A methionine flanked by glycines sits in a loop of this target, a histidine kinase-like ATPase domain-containing protein from Klenkia. Around it, helices carrying both hydrophobic and charged side chains make up most of the binding site for a 65-residue minibinder. The structures and outcomes described here all come from a prediction model, with no binding measured.

The target, possibly one domain of the full protein: MAEHTTAWQQHHPPEARPLWHWAPTGLADLPRIRRDLRDRISEHRTDGRPAVADPDMFVLAVDELMSNALRHGRTPVEVDIGRTDDAWLLTVCDRAVEDPPRPALDRDPAEGGMGLGLVAHAALGEGWYASDAGKHVWVLLP

The starting binder: HKLSAKTLKRLAKESERRYKKVVRNLKKKNPPSEVKKIDEPFAESQELAKKLFKKAIAEAEKEEQ

Predicted complex (target, then binder):
């Protein structure tokens, strides 16, 4: 069987209404962002329950995408959470203002993922795309 | 979509190895004060990942019976 069953394909996410944004400058920002994310998740409720299906998985997904970008990507790094009708869109962008995106780079997000395989297992969809501004990695979560 | 319990167990072991590698590399490339600020958040992330892998493996094993 292929070792890359968790490899993420290059394609665009669905459109989402923007909700939350962070611009970490380094891994030392993780505790602050994790706490802020948990607070926002706990406050965003439907029928008295969290609107996020699995808050722990949501937090893990943000941790993994954000830390991967900070360890391997080019700054600035931006983390965005958006909402669709039925799901949550997490997008992490690393931006190389002087280096155009290189879709032929062999850096698969799953290769740097300590838990990205698990995130993909739980996800409704995942992928990445490149633009003039940089590389965008995204996950769609219930 | 669904990964087997066997595949999830393999990914859990790979996840643990990668966390150890990340921590080792951070210690080589950073002053001790920066490592302290990062070690604890990574330990928290690793524990969360372990918890969620355990849950996913149990669910997959139940479905495979």
């Amino acid at each position: 069987m292929a070792e890359h069953t968790t490899a993420w394909q290059q394609h665009h996410p669905p459109e989402a209404r923007p909700l939350w944004h962070w611009a970490p400058t380094g891994l030392a920002d993780l505790p602050r962002i994790r706490r802020d994310l948990r607070d926002r998740i706990s406050e965003h409720r439907t029928d008295g329950r969290p609107a996020v299906a699995d808050p722990d998985m949501f937090v893990l997904a943000v941790d993994e995408l954000m830390s991967n970008a900070l360890r391997h990507g080019r700054t600035p790094v931006e983390v965005d959470i958006g909402r669709t009708d039925d799901a949550w869109l997490l997008t992490v962008c690393d931006r190389a203002v002087e280096d155009p995106p290189r879709p032929a780079l062999d850096r698969d997000p799953a290769e740097g993922g300590m838990g990205l395989g698990l995130v993909a297992h739980a996800a409704l969809g995942e992928g990445w795309y490149a633009s003039d501004a940089g590389k965008h990695v995204w996950v769609l979560l219930p | 979509h669904k990964l087997s319990a066997k595949t999830l167990k393999r990914l859990a072991k790979e996840s643990e190895r990668r966390y150890k590698k990340v921590v080792r590399n951070l210690k080589k490339k950073n002053p001790p004060s920066e490592v302290k600020k990062i070690d604890e958040p990574f330990a928290e992330s690793q524990e969360l990942a372990k918890k969620l892998f355990k849950k996913a493996i149990a669910e997959a094993e139940k479905e495979e019976q």

The binder's first helix runs past that methionine, target M114, while its second lies against target residues including R34, D56 and L60. Each variant is made from, and compared with, the parent sequence, meaning the best design so far.

## Variant 1: L48→Y

Binder L48, in the second helix, rests against target D56, V59 and L60. Tyrosine here is predicted to be very harmful. The model cannot place this binder with confidence, so there are no new contacts to interpret. A plausible explanation is that the ring is too large for a space that suits leucine.

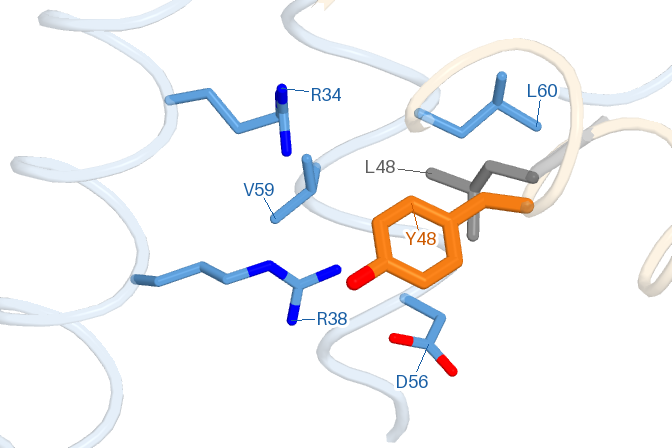
L48→Y beside target R34, D56, V59 and L60, with the old side chain in gray, the new one in orange and target residues in blue. Here and below, any dashes link polar atoms that lie close in one sampled model; only those that persist from model to model count as bonds in the text.

## Variant 2: L3→Q

In the binder's opening loop, L3 touches target H121 and hydrogen-bonds to it through the backbone. The change to glutamine is predicted to be neutral, and the parent sequence stays. Both contacts survive, which suggests that they depend little on having a hydrophobic side chain here.

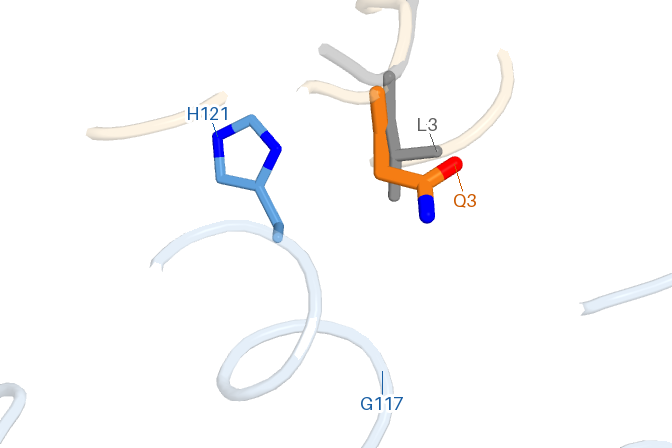
L3→Q with target G117 and H121.

## Variant 3: E44→K

E44, on the binder's second helix, lies against target R34 and forms a salt bridge with it. With lysine, the modelled interaction gets weaker. K44 only grazes the arginine, and binder R18 loses contact with target M114, although new hydrogen bonds appear to target H4 and H121. The likely cost is trading an attractive charge pair for two neighbouring positive charges.

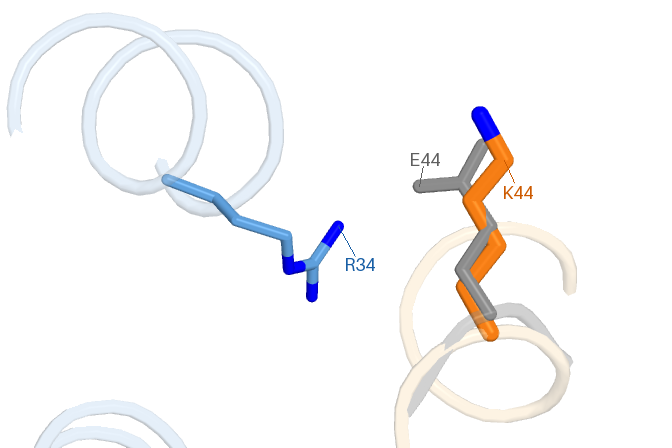
E44→K next to target R34.

## Variant 4: L52→Y

Binder L52 sits one helical turn beyond L48, among target D56, M57 and L60. This mutation is predicted to impair binding severely. The tyrosine keeps target M57 and reaches L118 but leaves D56 and L60. In the first helix, binder L8 and L11 lose target H121 and G117, respectively, so accommodating the ring may shift the whole binder.

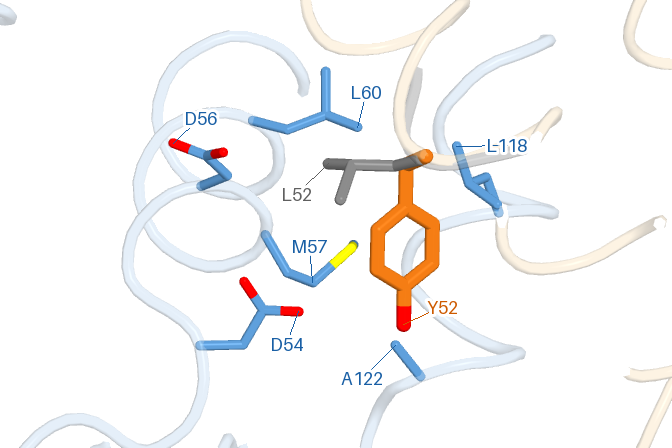
L52→Y among target D56, M57, L60 and L118.

## Variant 5: R18→E

From the binder's first helix, R18 hydrogen-bonds to the backbone of target E111 and leans on M114. Glutamate is predicted to be beneficial, and this variant becomes the parent sequence. E18 gives up the hydrogen bond and lies along target G112, G113 and M114. A shorter, acidic side chain may suit this spot better, perhaps because the positively charged target R71 is nearby.

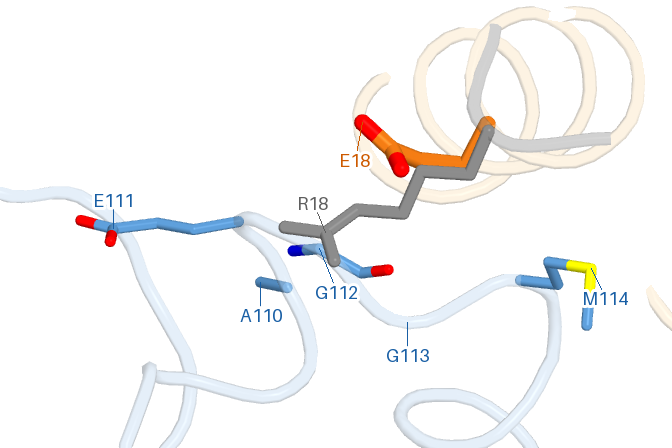
R18→E along the target loop from A110 to M114.

## Variant 6: L3→H + P41→R + K55→N

In the new parent, binder L3 touches target T5 and H121. On the second helix, P41 meets target L30 and P31, and K55 forms a salt bridge with target D54. Together the mutations are predicted to be harmless, but they bring no gain and are not kept.

Binder H3 holds on to target H121, R41 contacts target A28 and P31, and N55 has no lasting partner. Binder E44 gains a salt bridge to target R38, while F42 loses target S67 and R71. Gains and losses may be cancelling.

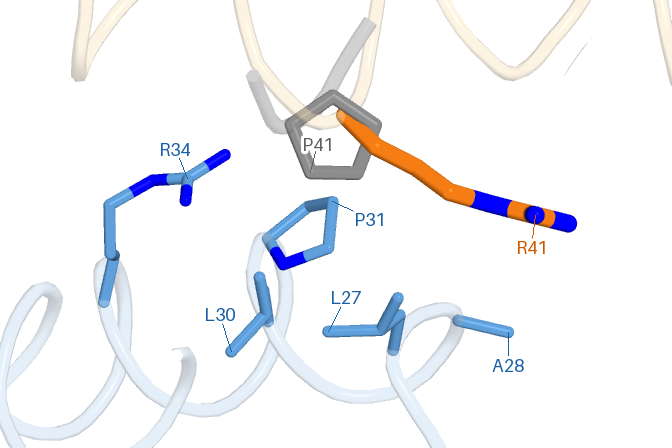
P41→R with target A28, L30, P31 and R34.

## Variant 7: E18→D

Binder E18 lies along target G112, G113 and M114. Shortening it by one carbon leaves the modelled interaction about as strong, and the parent keeps glutamate. Aspartate touches only the methionine. The advantage over arginine therefore seems to come from charge or smaller size more than from contact with the glycines.

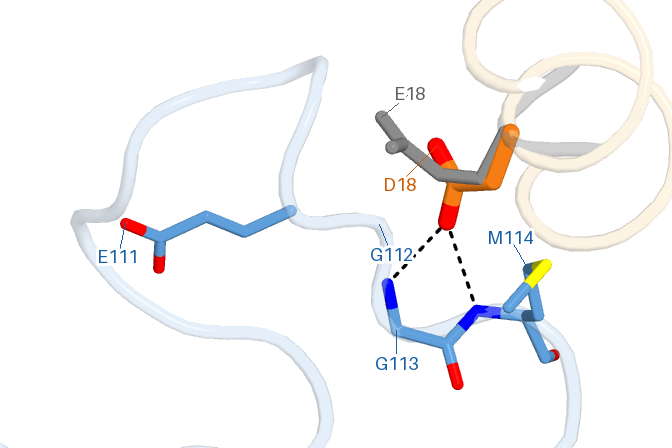
E18→D beside target G112, G113 and M114.

## Variant 8: E14→Y

E14, in the binder's first helix, just brushes target E111. By the model, the tyrosine variant is about as likely to bind, and it is not carried forward. The ring finds no consistent contact with the target, as might be expected at the rim of an interface.

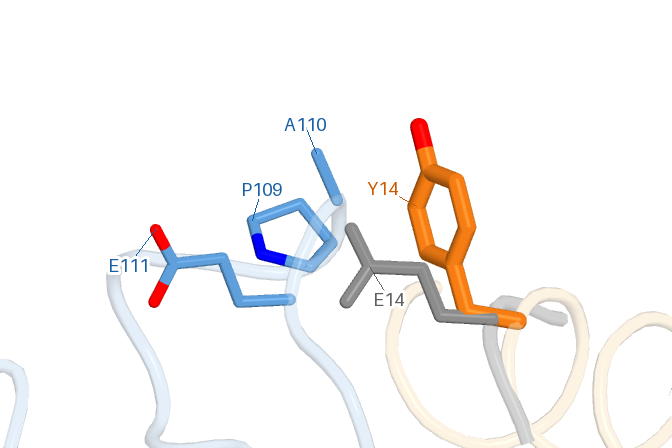
E14→Y near target P109, A110 and E111.

## Variant 9: L52→K

Here lysine replaces the binder leucine that nestles against target D56, M57 and L60. The change is predicted to be strongly deleterious. K52 nevertheless keeps all three neighbours, adds target L118 and forms a salt bridge with target D54, so its own contacts do not explain the result. Partly burying a charge may cost more than the bridge returns. Binder V22, P41 and F42 also lose contacts farther away.

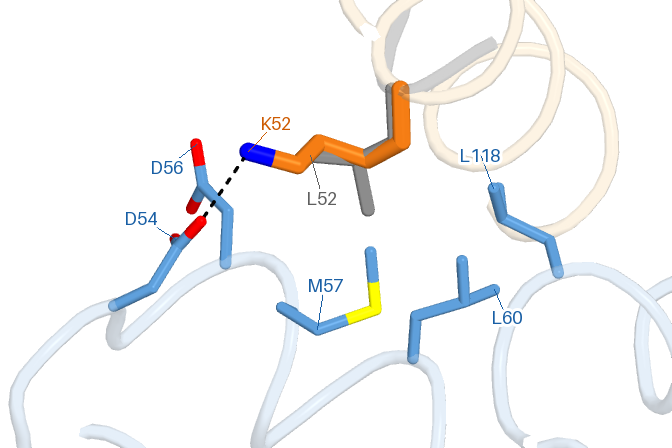
L52→K with target D54, D56, M57, L60 and L118.

## Variant 10: R10→L + L26→F + L52→A

On the binder's first helix, R10 makes light contact with target H4, as L26 does with target L27 and R71. Binder L52 fills the space by target D56, M57 and L60. The modelled interaction gets much weaker with all three replaced.

Neither L10 nor F26 keeps a steady hold on the target, and A52 hardly reaches it. Binder S15, Y19 and V22 also lose contacts with target M114. Removing most of the side chain at 52 is a natural suspect, but this variant cannot separate the three effects.

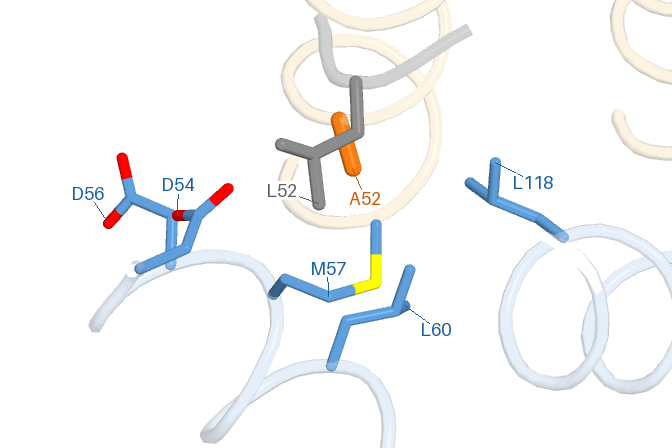
L52→A facing target D56, M57, L60 and L118.

## Variant 11: L52→G

Glycine removes the whole side chain that binder L52 sets against target D56, M57 and L60. The variant is less likely to bind, by the model. Only faint contacts with target L60 and L118 remain here, and binder S15 and Y19 again lose interactions with target M114. Lost packing and a more flexible helix are probable causes. The penalty is smaller than for tyrosine or lysine, so a gap may be easier to tolerate than an ill-suited occupant.

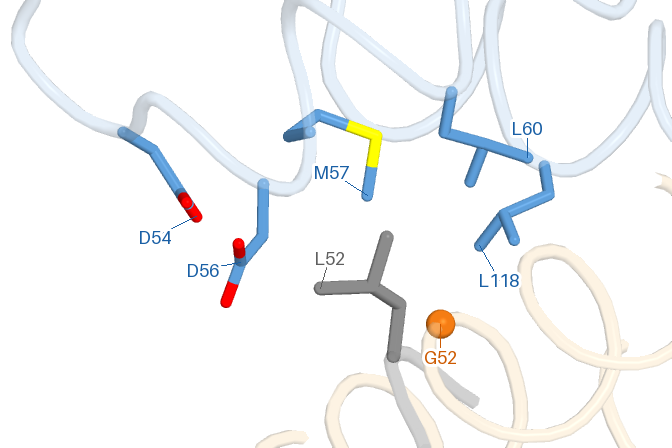
L52→G amid target D56, M57, L60 and L118.

## Variant 12: S15→A + E18→D + F42→L

All three binder residues touch target M114. S15 hydrogen-bonds to its backbone, E18 also meets the preceding glycines, and F42, from the second helix, reaches target L27, S67 and R71 as well. The combination is predicted to be neutral, leaving the parent unchanged.

A15 and D18 still touch the methionine, while L42 keeps only target L27, which binder I38 now contacts too. The serine's hydrogen bond is gone, as is one from binder Y19 to target E64. Neither appears essential in this setting.

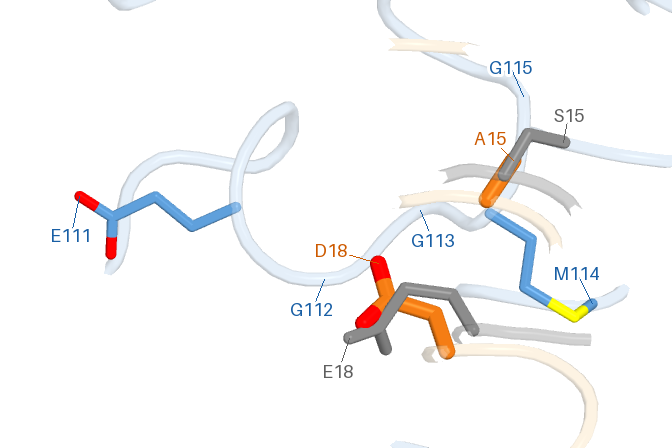
E18→D and S15→A along the target loop from E111 to G115.

## Variant 13: F53→E

Binder F53, in the second helix, sets its ring against target L118. Glutamate is predicted to be highly harmful. E53 scarcely reaches that leucine, and binder S15 and Y19 lose their hydrogen bonds to the target. Variant 12 tolerates losing those same bonds, so the likelier cause is placing a charge where a hydrophobic contact belongs.

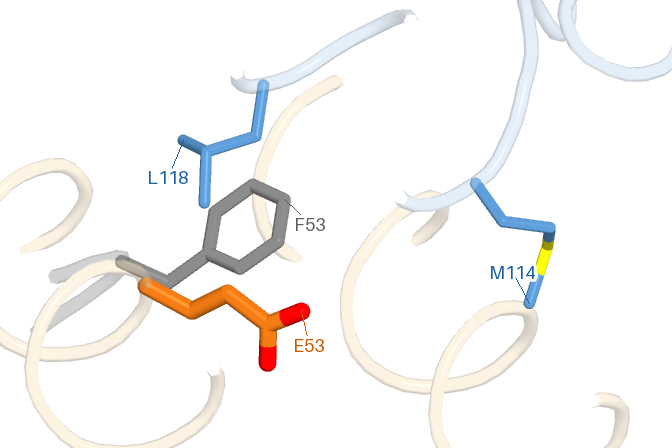
F53→E with target M114 and L118.

## Variant 14: L3→Y + Y19→F + P41→I

Binder L3 touches target T5 and H121. Y19, in the first helix, rests on target M114 and hydrogen-bonds to target E64, while binder P41 meets target L30 and P31. This set is predicted to improve binding, and all three mutations enter the parent sequence.

Y3 preserves the leucine's contacts, and nearby binder S4 and T7 gain hydrogen bonds to target E3. F19 stays on the methionine but lacks the hydroxyl that bonded to target E64. I41 spreads across target L27, A28, L30 and P31. Wider hydrophobic coverage or a better-anchored N-terminus could be responsible, though no single mutation can be credited.

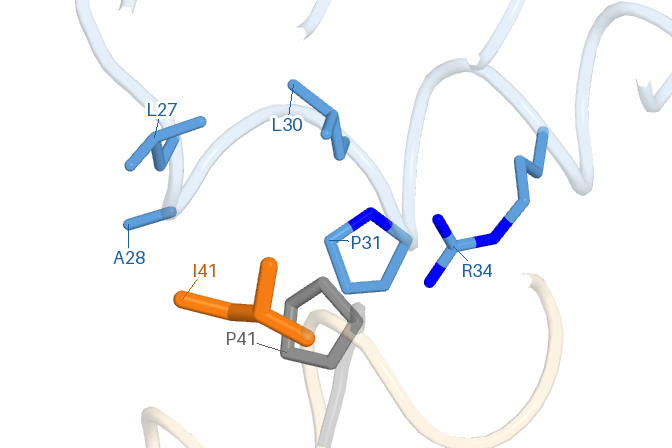
P41→I beside target L27, A28, L30, P31 and R34.

## Variant 15: S45→I

S45, on the binder's second helix, hydrogen-bonds to target R34 and D63. With isoleucine, the modelled interaction gets stronger, and the mutation is kept. I45 presses against target D63 and makes neither hydrogen bond. Binder I41 also loses target A28 and its backbone bond to target R34, and binder E44 loses a salt bridge to target R38.

These contacts alone do not explain the gain. Isoleucine may extend the hydrophobic stripe formed by binder positions 41, 48 and 52, and it generally suits a helix somewhat better than serine.

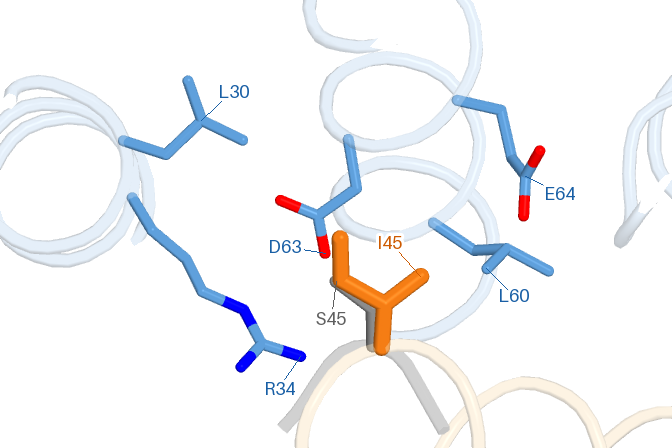
S45→I among target L30, R34, L60, D63 and E64.

## Variant 16: T7→E

Near the start of the binder's first helix, T7 makes glancing contact with target T5. Glutamate is predicted to be neither helpful nor harmful, so threonine stays. E7 has no stable partner on the target, although binder F42 regains target R71. Position 7 probably contributes little directly.

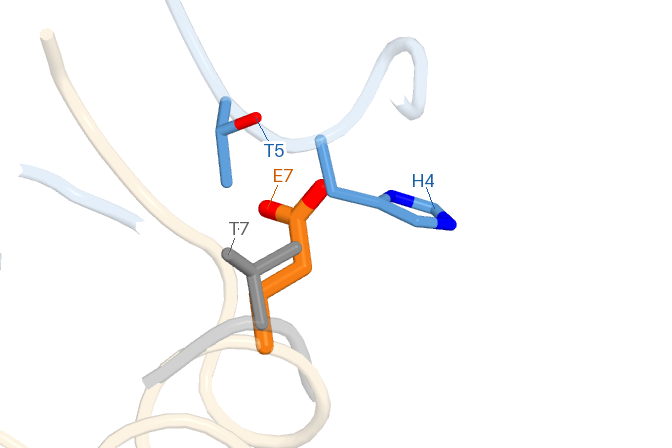
T7→E near target H4 and T5.

## The best design and what the target wants

The best design is variant 15, which carries L3→Y + R18→E + Y19→F + P41→I + S45→I. By the model, it is far more likely to bind than the start, and its interface is predicted with confidence.

Its sequence: HKYSAKTLKRLAKESEREFKKVVRNLKKKNPPSEVKKIDEIFAEIQELAKKLFKKAIAEAEKEEQ

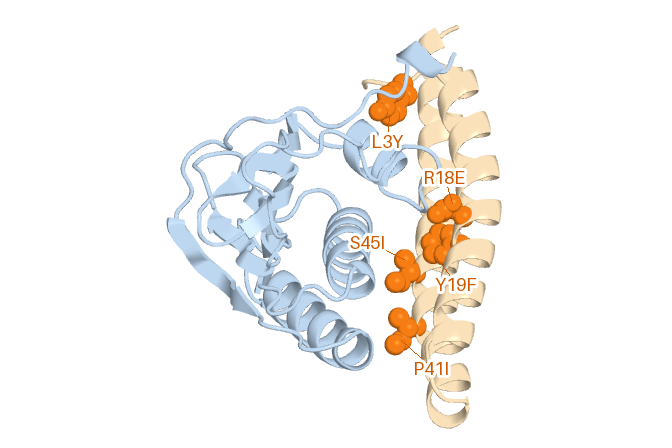
The final complex, with the target in pale blue, the binder in pale orange and side chains that differ from the start as orange spheres.

The predictions favor a closely fitted hydrophobic face on the binder's second helix. That means leucines at 48 and 52 against the target's D56 to L60 stretch, phenylalanine at 53 against target L118, and isoleucine at 45 against target D63. Beside this face, they favor glutamate at binder position 44 to pair with target R34.

At the target's M114 loop, the model prefers an acidic residue to arginine at binder position 18, with glutamate and aspartate about equal. Binder Y3, F19 and I41 are favored as a group, while positions 3, 7 and 14 tolerate the single substitutions tried.

The changes to avoid in the binder, according to the predictions, are tyrosine at 48 or 52, lysine or a missing side chain at 52, glutamate at 53, and a positive charge at 44.